# Mutating a nanobody against a BrnT family toxin

The starting design was a 116-residue nanobody that sat against a helix, and the neighbouring strands and loops, of a bacterial BrnT family toxin. Every structure and binding effect described here was predicted by computation, not measured.

Target sequence: MCFLRRCQSPQWDESFDPAEDLSNQGKHGVSLALAVELDWEAARVWVDERIEYGEARMIALAPKTGILYYVAFVDRSRARRIISLRHANRREVKHYVQRF

Starting nanobody, numbered sequentially: QVQLQESGGGLVQPGGSLRLSCAASGDISKFVFMGWYRQSPGKQRELVATIFSGGNTYHVYSVKGRFTISRENAKNAWYLQMNSLKPEDTGVYYCHALGSRLRDSWGQGTQVTVSS

Structure prediction before any mutation:
């Protein structure tokens, strides 16, 4: 269950592993907790075909206050586990804009 | 829904400058991003530059250093300053924006001609 959002919400519950969050902050300077602030309605989402797992890993490019982020996550039922989060690079920005 | 209108196109000598403007009928502070595309004769429309509502900008490599995108939220407008123009910059320039409801809008285009 996601502790990023109030658990009583019937919508998408976001969560993350605290150890993965510390790693993400070290690598990218961003907390996985930021995912709750992303504009998921404006997100561009696809399956991460480069990696095979027992669960489908998803990639999103999603904005927060006009800054585009790259986020990797896994959805289960109504729960969303955030795995990594960083600023989008130049190619990803171009990809996001051109897909609209 | 949102209407976009370009202005500022025209004929210019190589090495010259032009400033394009896009006026929006709505509040651009609510947009996700806004920007410019261009279409040269016989080619597909291509992205030129984008500015996100947070201020981050993107320019394609062929124009980086020569073109600068900017905006004025108070005027519901954004701009493309084009310097050091080359004949290959000739084309129809379109403003483009994505609103908060995943509805994009396009202008009708303004002609830019760089003639040697």
């Amino acid at each position: 269950m996601c502790f990023l959002r109030r658990c009583q919400s019937p919508q998408w519950d976001e969560s993350f592993d605290p150890a993965e969050d510390l790693s993400n902050q070290g690598k990218h300077g961003v907390s996985l907790a930021l995912a709750v602030e992303l504009d998921w309605e404006a997100a561009r989402v696809w399956v991460d075909e480069r990696i095979e797992y027992g669960e489908a890993r998803m990639i999103a490019l999603a904005p927060k206050t006009g800054i585009l982020y790259y986020v990797a996550f896994v959805d289960r039922s109504r729960a969303r586990r955030i795995i990594s989060l960083r600023h989008a690079n130049r190619r990803e920005v171009k990809h996001y804009v051109q897909r609209f | 829904q949102v209407q976009l209108q370009e202005s500022g196109g025209g004929l210019v000598q190589p090495g010259g400058s032009l400033r394009l403007s896009c006026a929006a009928s709505g509040d651009i502070s609510k947009f996700v991003f806004m920007g410019w595309y261009r279409q040269s004769p016989g080619k597909q429309r291509e992205l030129v530059a984008t500015i996100f509502s947070g201020g981050n900008t993107y320019h394609v490599y062929s124009v980086k250093g020569r073109f600068t995108i900017s905006r004025e939220n108070a005027k519901n407008a954004w701009y493309l300053q084009m310097n050091s123009l080359k004949p290959e910059d000739t084309g129809v320039y379109y403003c483009h924006a994505l609103g908060s409801r995943l509805r994009d809008s396009w202008g009708q285009g303004t002609q830019v001609t760089v003639s040697s």

The binder's CDR2 lay on the helix, with Tyr58 against target Arg90, Val93 and Lys94, and Phe52 reaching from target Val93, Tyr96 and Val97 across to Gly66 and Leu68. In CDR1, Val32 met target Pro63, while Phe33 joined Leu98 of CDR3 against the target's terminal Phe100. Binder Leu102 rested on target Glu41 and Ala42. Each variant was built on the best design so far.

## Y58D and H96Y

Y58D with H96Y was predicted to be very harmful. Binder His96 had made no steady contact, whereas Tyr58 had covered target Arg90, Val93 and Lys94. The variant could not be placed reliably, so I could only infer that a complementary charge was a poor substitute for the ring.

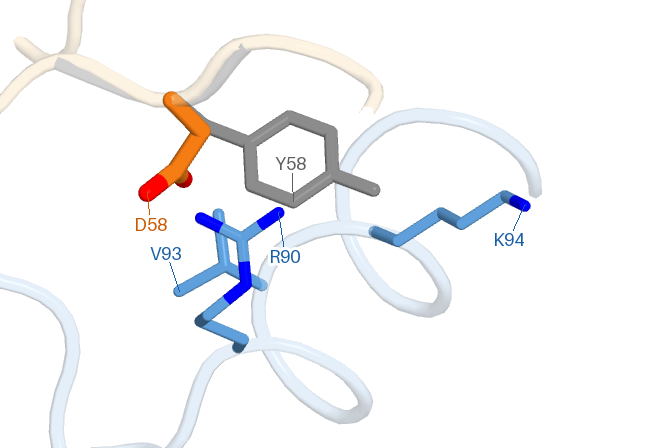
Y58D overlaid on the earlier pose near target Arg90, Val93 and Lys94, with the old side chain gray, the new one orange and target residues blue. In every panel, a dashed line is a polar contact in that particular model; some don't hold up in repeat predictions, and the text doesn't count them.

## F33Y, F52K and L98I

With F33Y, F52K and L98I, the nanobody was predicted to bind much more weakly, and its position became uncertain. The changes beside target Phe100 were conservative. The likelier culprit was binder Lys52, which put a charge where phenylalanine had covered hydrophobic target Leu68, Val93 and Val97.

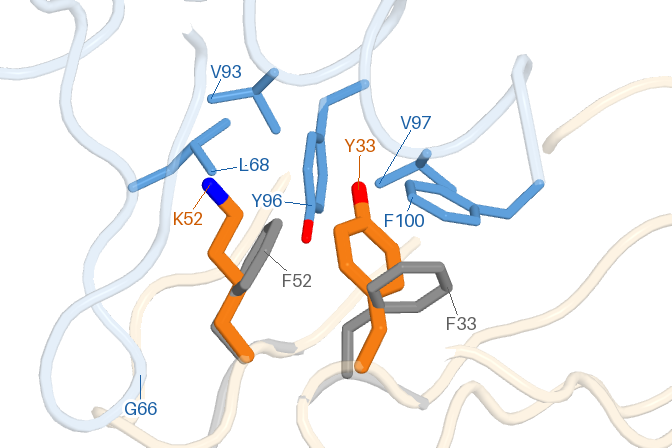
F52K and F33Y on the earlier pose, near target Leu68, Val93, Tyr96, Val97 and Phe100.

## V32D, F52V and L102Y

The V32D, F52V and L102Y variant was expected to be a far weaker binder, with no dependable placement. Valine probably could not span the patch under binder Phe52, and aspartate seemed ill suited to target Pro63. Added bulk near target Ala42 may also have mattered.

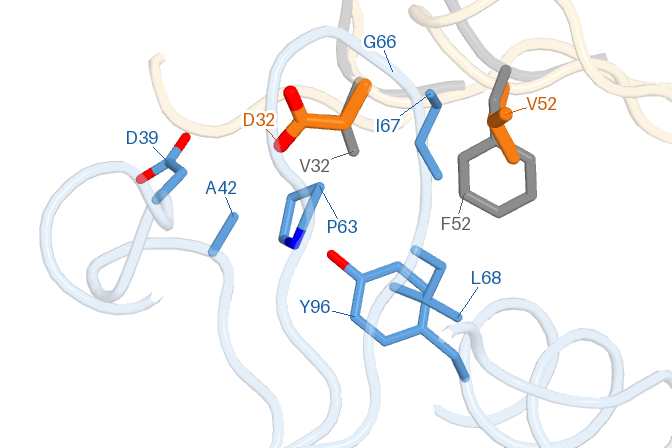
F52V and V32D on the earlier pose, near target Pro63, Gly66, Leu68 and Tyr96.

## V32I, N56D and Y58N

Combining V32I, N56D and Y58N was predicted to be strongly harmful and left the binding mode unresolved. Binder Val32, beside target Pro63, grew only slightly, and binder Asn56 had merely grazed target Gly66 and Ile67. I therefore suspected the loss of the ring at 58.

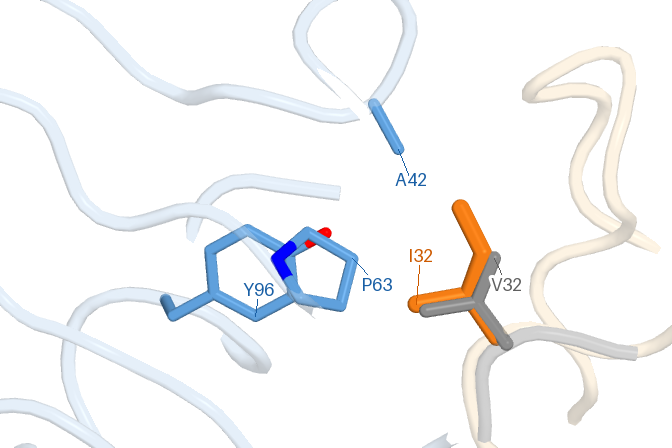
V32I on the earlier pose, near target Ala42, Pro63 and Tyr96.

## Y58F and L102N

The Y58F and L102N variant was predicted to bind more tightly and became the best design so far. Binder Phe58 still covered target Arg90, Val93 and Lys94, so the hydroxyl looked dispensable. Binder Asn102 only brushed target Glu41 and Ala42, where leucine had packed.

Elsewhere, binder Asn56 gained a hydrogen bond to the target's Gly66 backbone, binder Phe33 and His96 reached target Arg99, and binder Phe52 left target Leu68. Neither mutation could be credited alone.

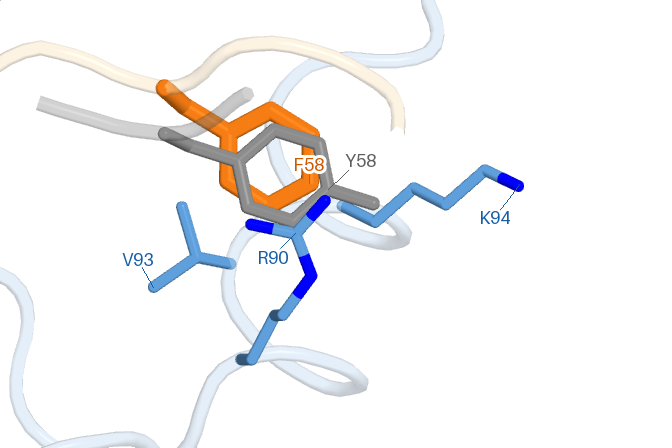
Y58F beside target Arg90, Val93 and Lys94.

## F33I, S53Y and F58L

F33I, S53Y and F58L were predicted to weaken binding greatly, and no trustworthy arrangement emerged. They removed two binder rings from the target helix and put a bulky tyrosine where serine had hydrogen-bonded to the target's Gly66 backbone. Lost packing and crowding were both plausible causes.

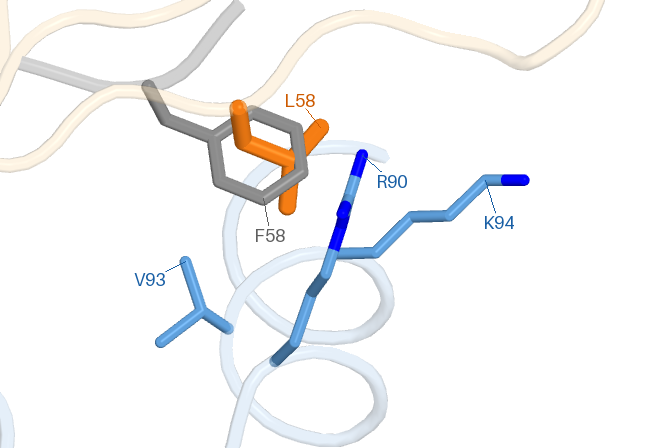
F58L beside target Arg90, Val93 and Lys94.

## V32Y, F33L and D104Q

Together, V32Y, F33L and D104Q were predicted to be helpful, and all were carried forward. Where valine had touched target Ala42 and Pro63, binder Tyr32 lay against target Asp39, Pro63 and Thr65 and hydrogen-bonded to the aspartate. A ring with a polar tip seemed well matched to that mixed surface.

Binder Leu33 kept only target Tyr96 among its former partners, and binder Gln104 traded a salt bridge with target Arg99 for contact with target Phe100. The binder's Arg45 and His96 also engaged that terminal residue, perhaps offsetting some lost packing by binder Phe52 and the loss of the Asn56 hydrogen bond.

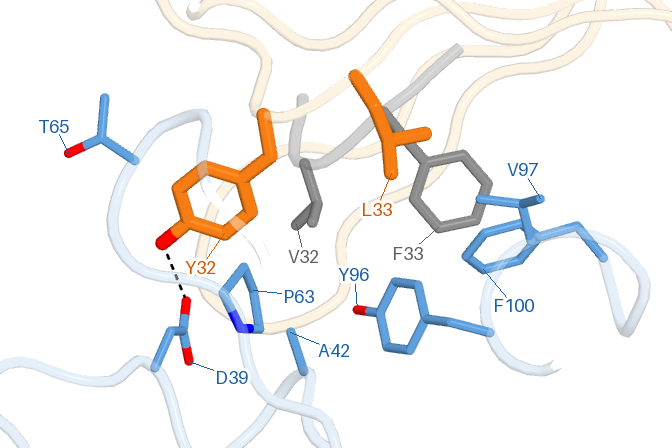
V32Y and F33L among target Asp39, Pro63, Thr65, Tyr96 and Phe100.

## S53T, G99L and R101H

Adding S53T, G99L and R101H gave what was expected to be a stronger binder, now the best design so far. Binder Thr53 lost serine's hydrogen bond to target Gly66, but neighbouring Gly54 formed a backbone-to-backbone bond there instead. Binder His101 gave up arginine's salt bridge with target Glu41 while still touching it and keeping a backbone bond to target Asp39. Binder position 99 made no steady contact before or after.

Binder Leu33 and Phe52 also picked up target Phe100 and Val97, respectively, although binder Tyr37 left Phe100. The gain may have come from this resettling.

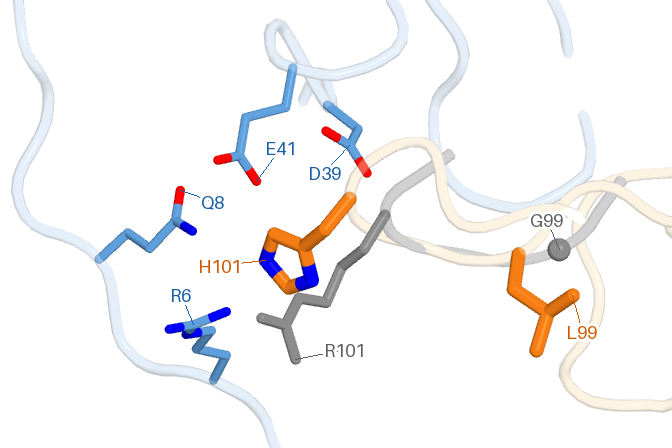
R101H and G99L with target Arg6, Gln8, Asp39 and Glu41.

## Y32I, H101R and Q104Y

Y32I, H101R and Q104Y were predicted to be very harmful, leaving the complex poorly defined. Arginine had been tolerated at binder position 101 earlier. Suspicion therefore fell on losing the bond from binder Tyr32 to target Asp39, or on crowding target Phe100 with the new tyrosine.

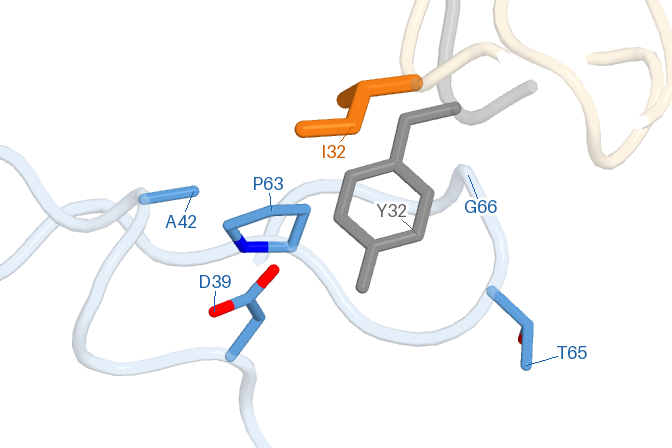
Y32I beside target Asp39, Pro63 and Thr65.

## G54D and L98V

The G54D and L98V variant was predicted to bind far more weakly and found no convincing fit. A side chain at binder position 54 may have disturbed the close backbone approach to target Gly66, while valine probably lacked leucine's reach toward target Tyr96 and Phe100.

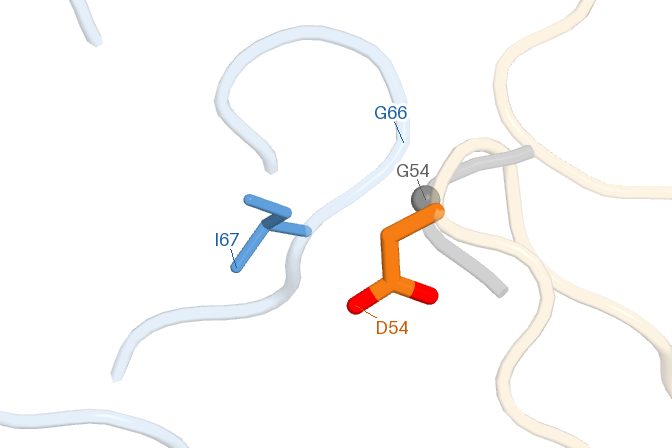
G54D on the earlier pose, near target Gly66 and Ile67.

## S100L, H101F and N102L

A much weaker binder was expected from S100L, H101F and N102L. This polar stretch of CDR3 had faced target Asp39, Glu41 and Ala42. Making it uniformly hydrophobic probably suited that acidic loop badly, though the model was too uncertain to show new contacts.

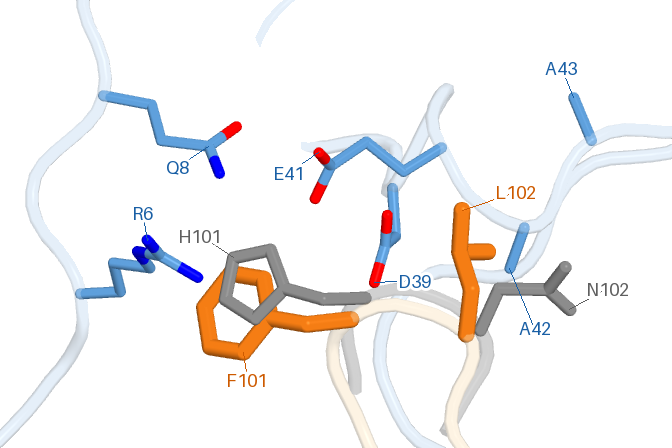
N102L and H101F on the earlier pose, near target Asp39, Glu41 and Ala42.

## Y32D, L33P and N56M

Y32D, L33P and N56M were predicted to be severely harmful, with no clear docking geometry. Aspartate risked repelling target Asp39, tyrosine's former partner, and proline may have distorted the binder where leucine had met target Tyr96 and Phe100. Binder Asn56 had only skimmed target Val93.

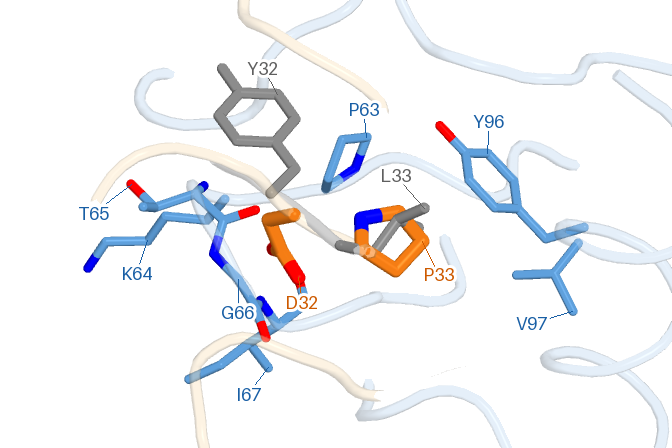
Y32D and L33P on the earlier pose, near target Pro63, Thr65, Tyr96 and Val97.

## Y32I, G54N and F58H

With Y32I, G54N and F58H, binding was predicted to be much weaker. Binder Ile32 kept target Pro63 but lost Asp39 and Thr65. Binder Asn54 touched target Ile67 instead of bonding to Gly66. Binder His58 held target Val93 and Lys94 but released Arg90, which also lost its bond to the binder's His59 backbone. The interface appeared to have loosened at all three sites.

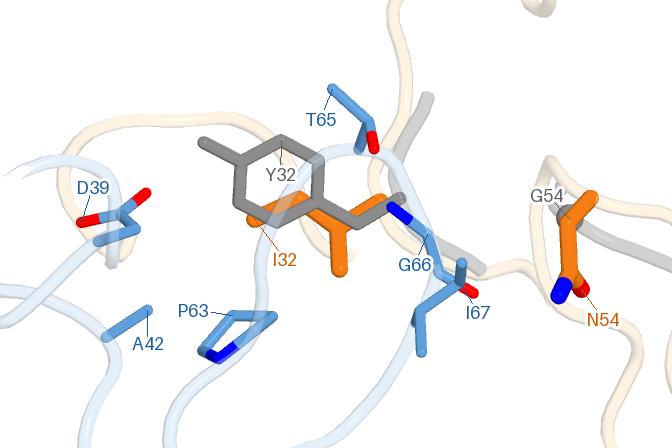
Y32I and G54N with target Asp39, Pro63, Thr65, Gly66 and Ile67.

## Y32E, H59G and N102V

The prediction for Y32E, H59G and N102V was a large loss of binding, without a reliable structure. Glutamate replaced a hydrogen-bond donor to target Asp39 with a like charge, a plausible cause. Glycine may also have loosened the binder backbone that held target Arg90, while valine's effect near target Ala42 was unclear.

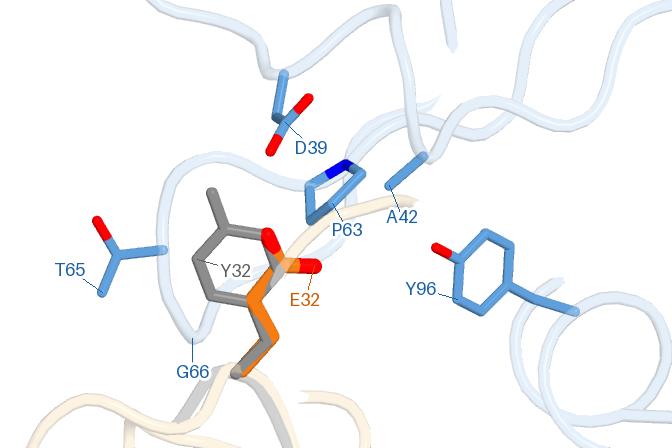
Y32E on the earlier pose, near target Asp39, Pro63 and Thr65.

## T53S, F58V and H101S

The T53S, F58V and H101S variant was expected to bind far more weakly. Binder Val58 no longer reached target Arg90, and the bond from binder His59 disappeared again. Binder Ser101 kept its backbone bond to target Asp39 but lost Glu41. Binder Ser53 only grazed target Thr65 and Gly66, and the neighbouring Gly54 bond was gone. The smaller side chains apparently left too little support.

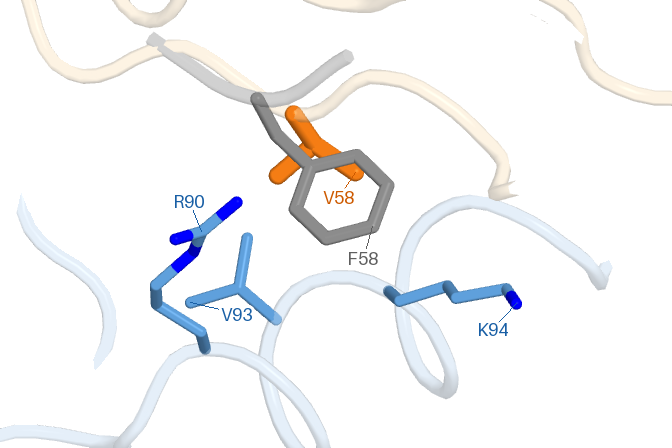
F58V beside target Arg90, Val93 and Lys94.

## F58E, L98W and N102L

F58E, L98W and N102L were predicted to be highly harmful, and the nanobody's orientation was uncertain. Like aspartate earlier, glutamate probably could not replace the ring against target Arg90, Val93 and Lys94. Tryptophan may have overfilled leucine's place beside target Tyr96 and Phe100. Leucine near target Ala42 had been accommodated in the starting design.

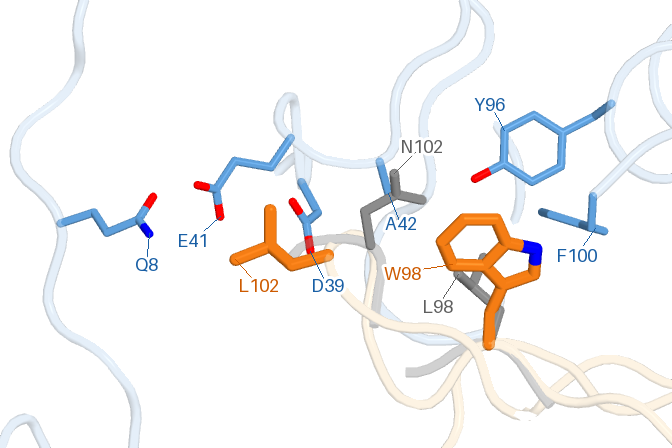
L98W and N102L on the earlier pose, near target Glu41, Ala42, Tyr96 and Phe100.

## Y32V, T53S and Q104N

Y32V, T53S and Q104N were expected to give a much weaker binder. Binder Val32 retained only target Pro63. Binder Ser53 regained its bond to target Gly66, and binder Asn104 still touched target Phe100. However, the binder's Arg45, Gly54 and His101 lost their hydrogen bonds to the target, which, with the missing tyrosine, probably outweighed the recovery.

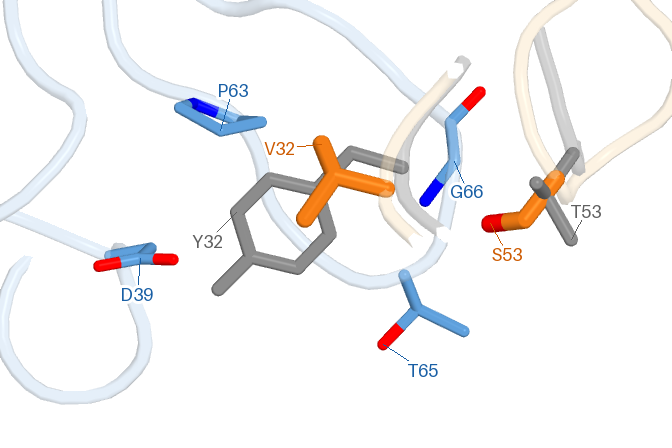
Y32V and T53S with target Asp39, Pro63, Thr65 and Gly66.

## The resulting design and what this target wants

The best design overall carried V32Y, F33L, S53T, Y58F, G99L, R101H, L102N and D104Q. It was predicted to bind much more tightly than the starting design, with a confidently modelled interface.

Final sequence: QVQLQESGGGLVQPGGSLRLSCAASGDISKFYLMGWYRQSPGKQRELVATIFTGGNTFHVYSVKGRFTISRENAKNAWYLQMNSLKPEDTGVYYCHALLSHNRQSWGQGTQVTVSS

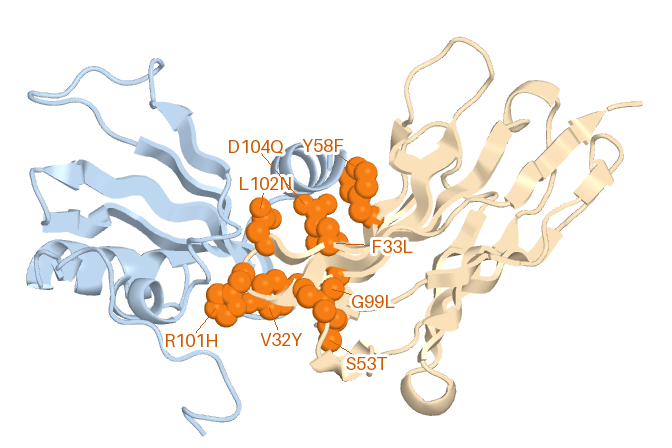
The whole final complex, with the target pale blue, the binder pale orange and side chains that differ from the start as orange spheres.

Because mutations always came in groups, each preference remained an inference. Along the target helix, the predictions favored six-membered aromatic rings at binder positions 52 and 58. Around target Tyr96 and Phe100, they favored leucines at binder positions 33 and 98, supported by Gln104. At the target loops, they favored binder Tyr32 spanning target Asp39 and Pro63, binder Gly54 pairing with the backbone of target Gly66, and polar residues at binder positions 100 to 102.

The predictions argued against variants that shrank or charged the binder's rings at 52 and 58, even with acids facing basic target residues. They also disfavored those with an acidic or aliphatic replacement for Tyr32, a side chain at 54, a smaller or much larger residue at 98, or a wholly hydrophobic CDR3 tip against the target's acidic loop.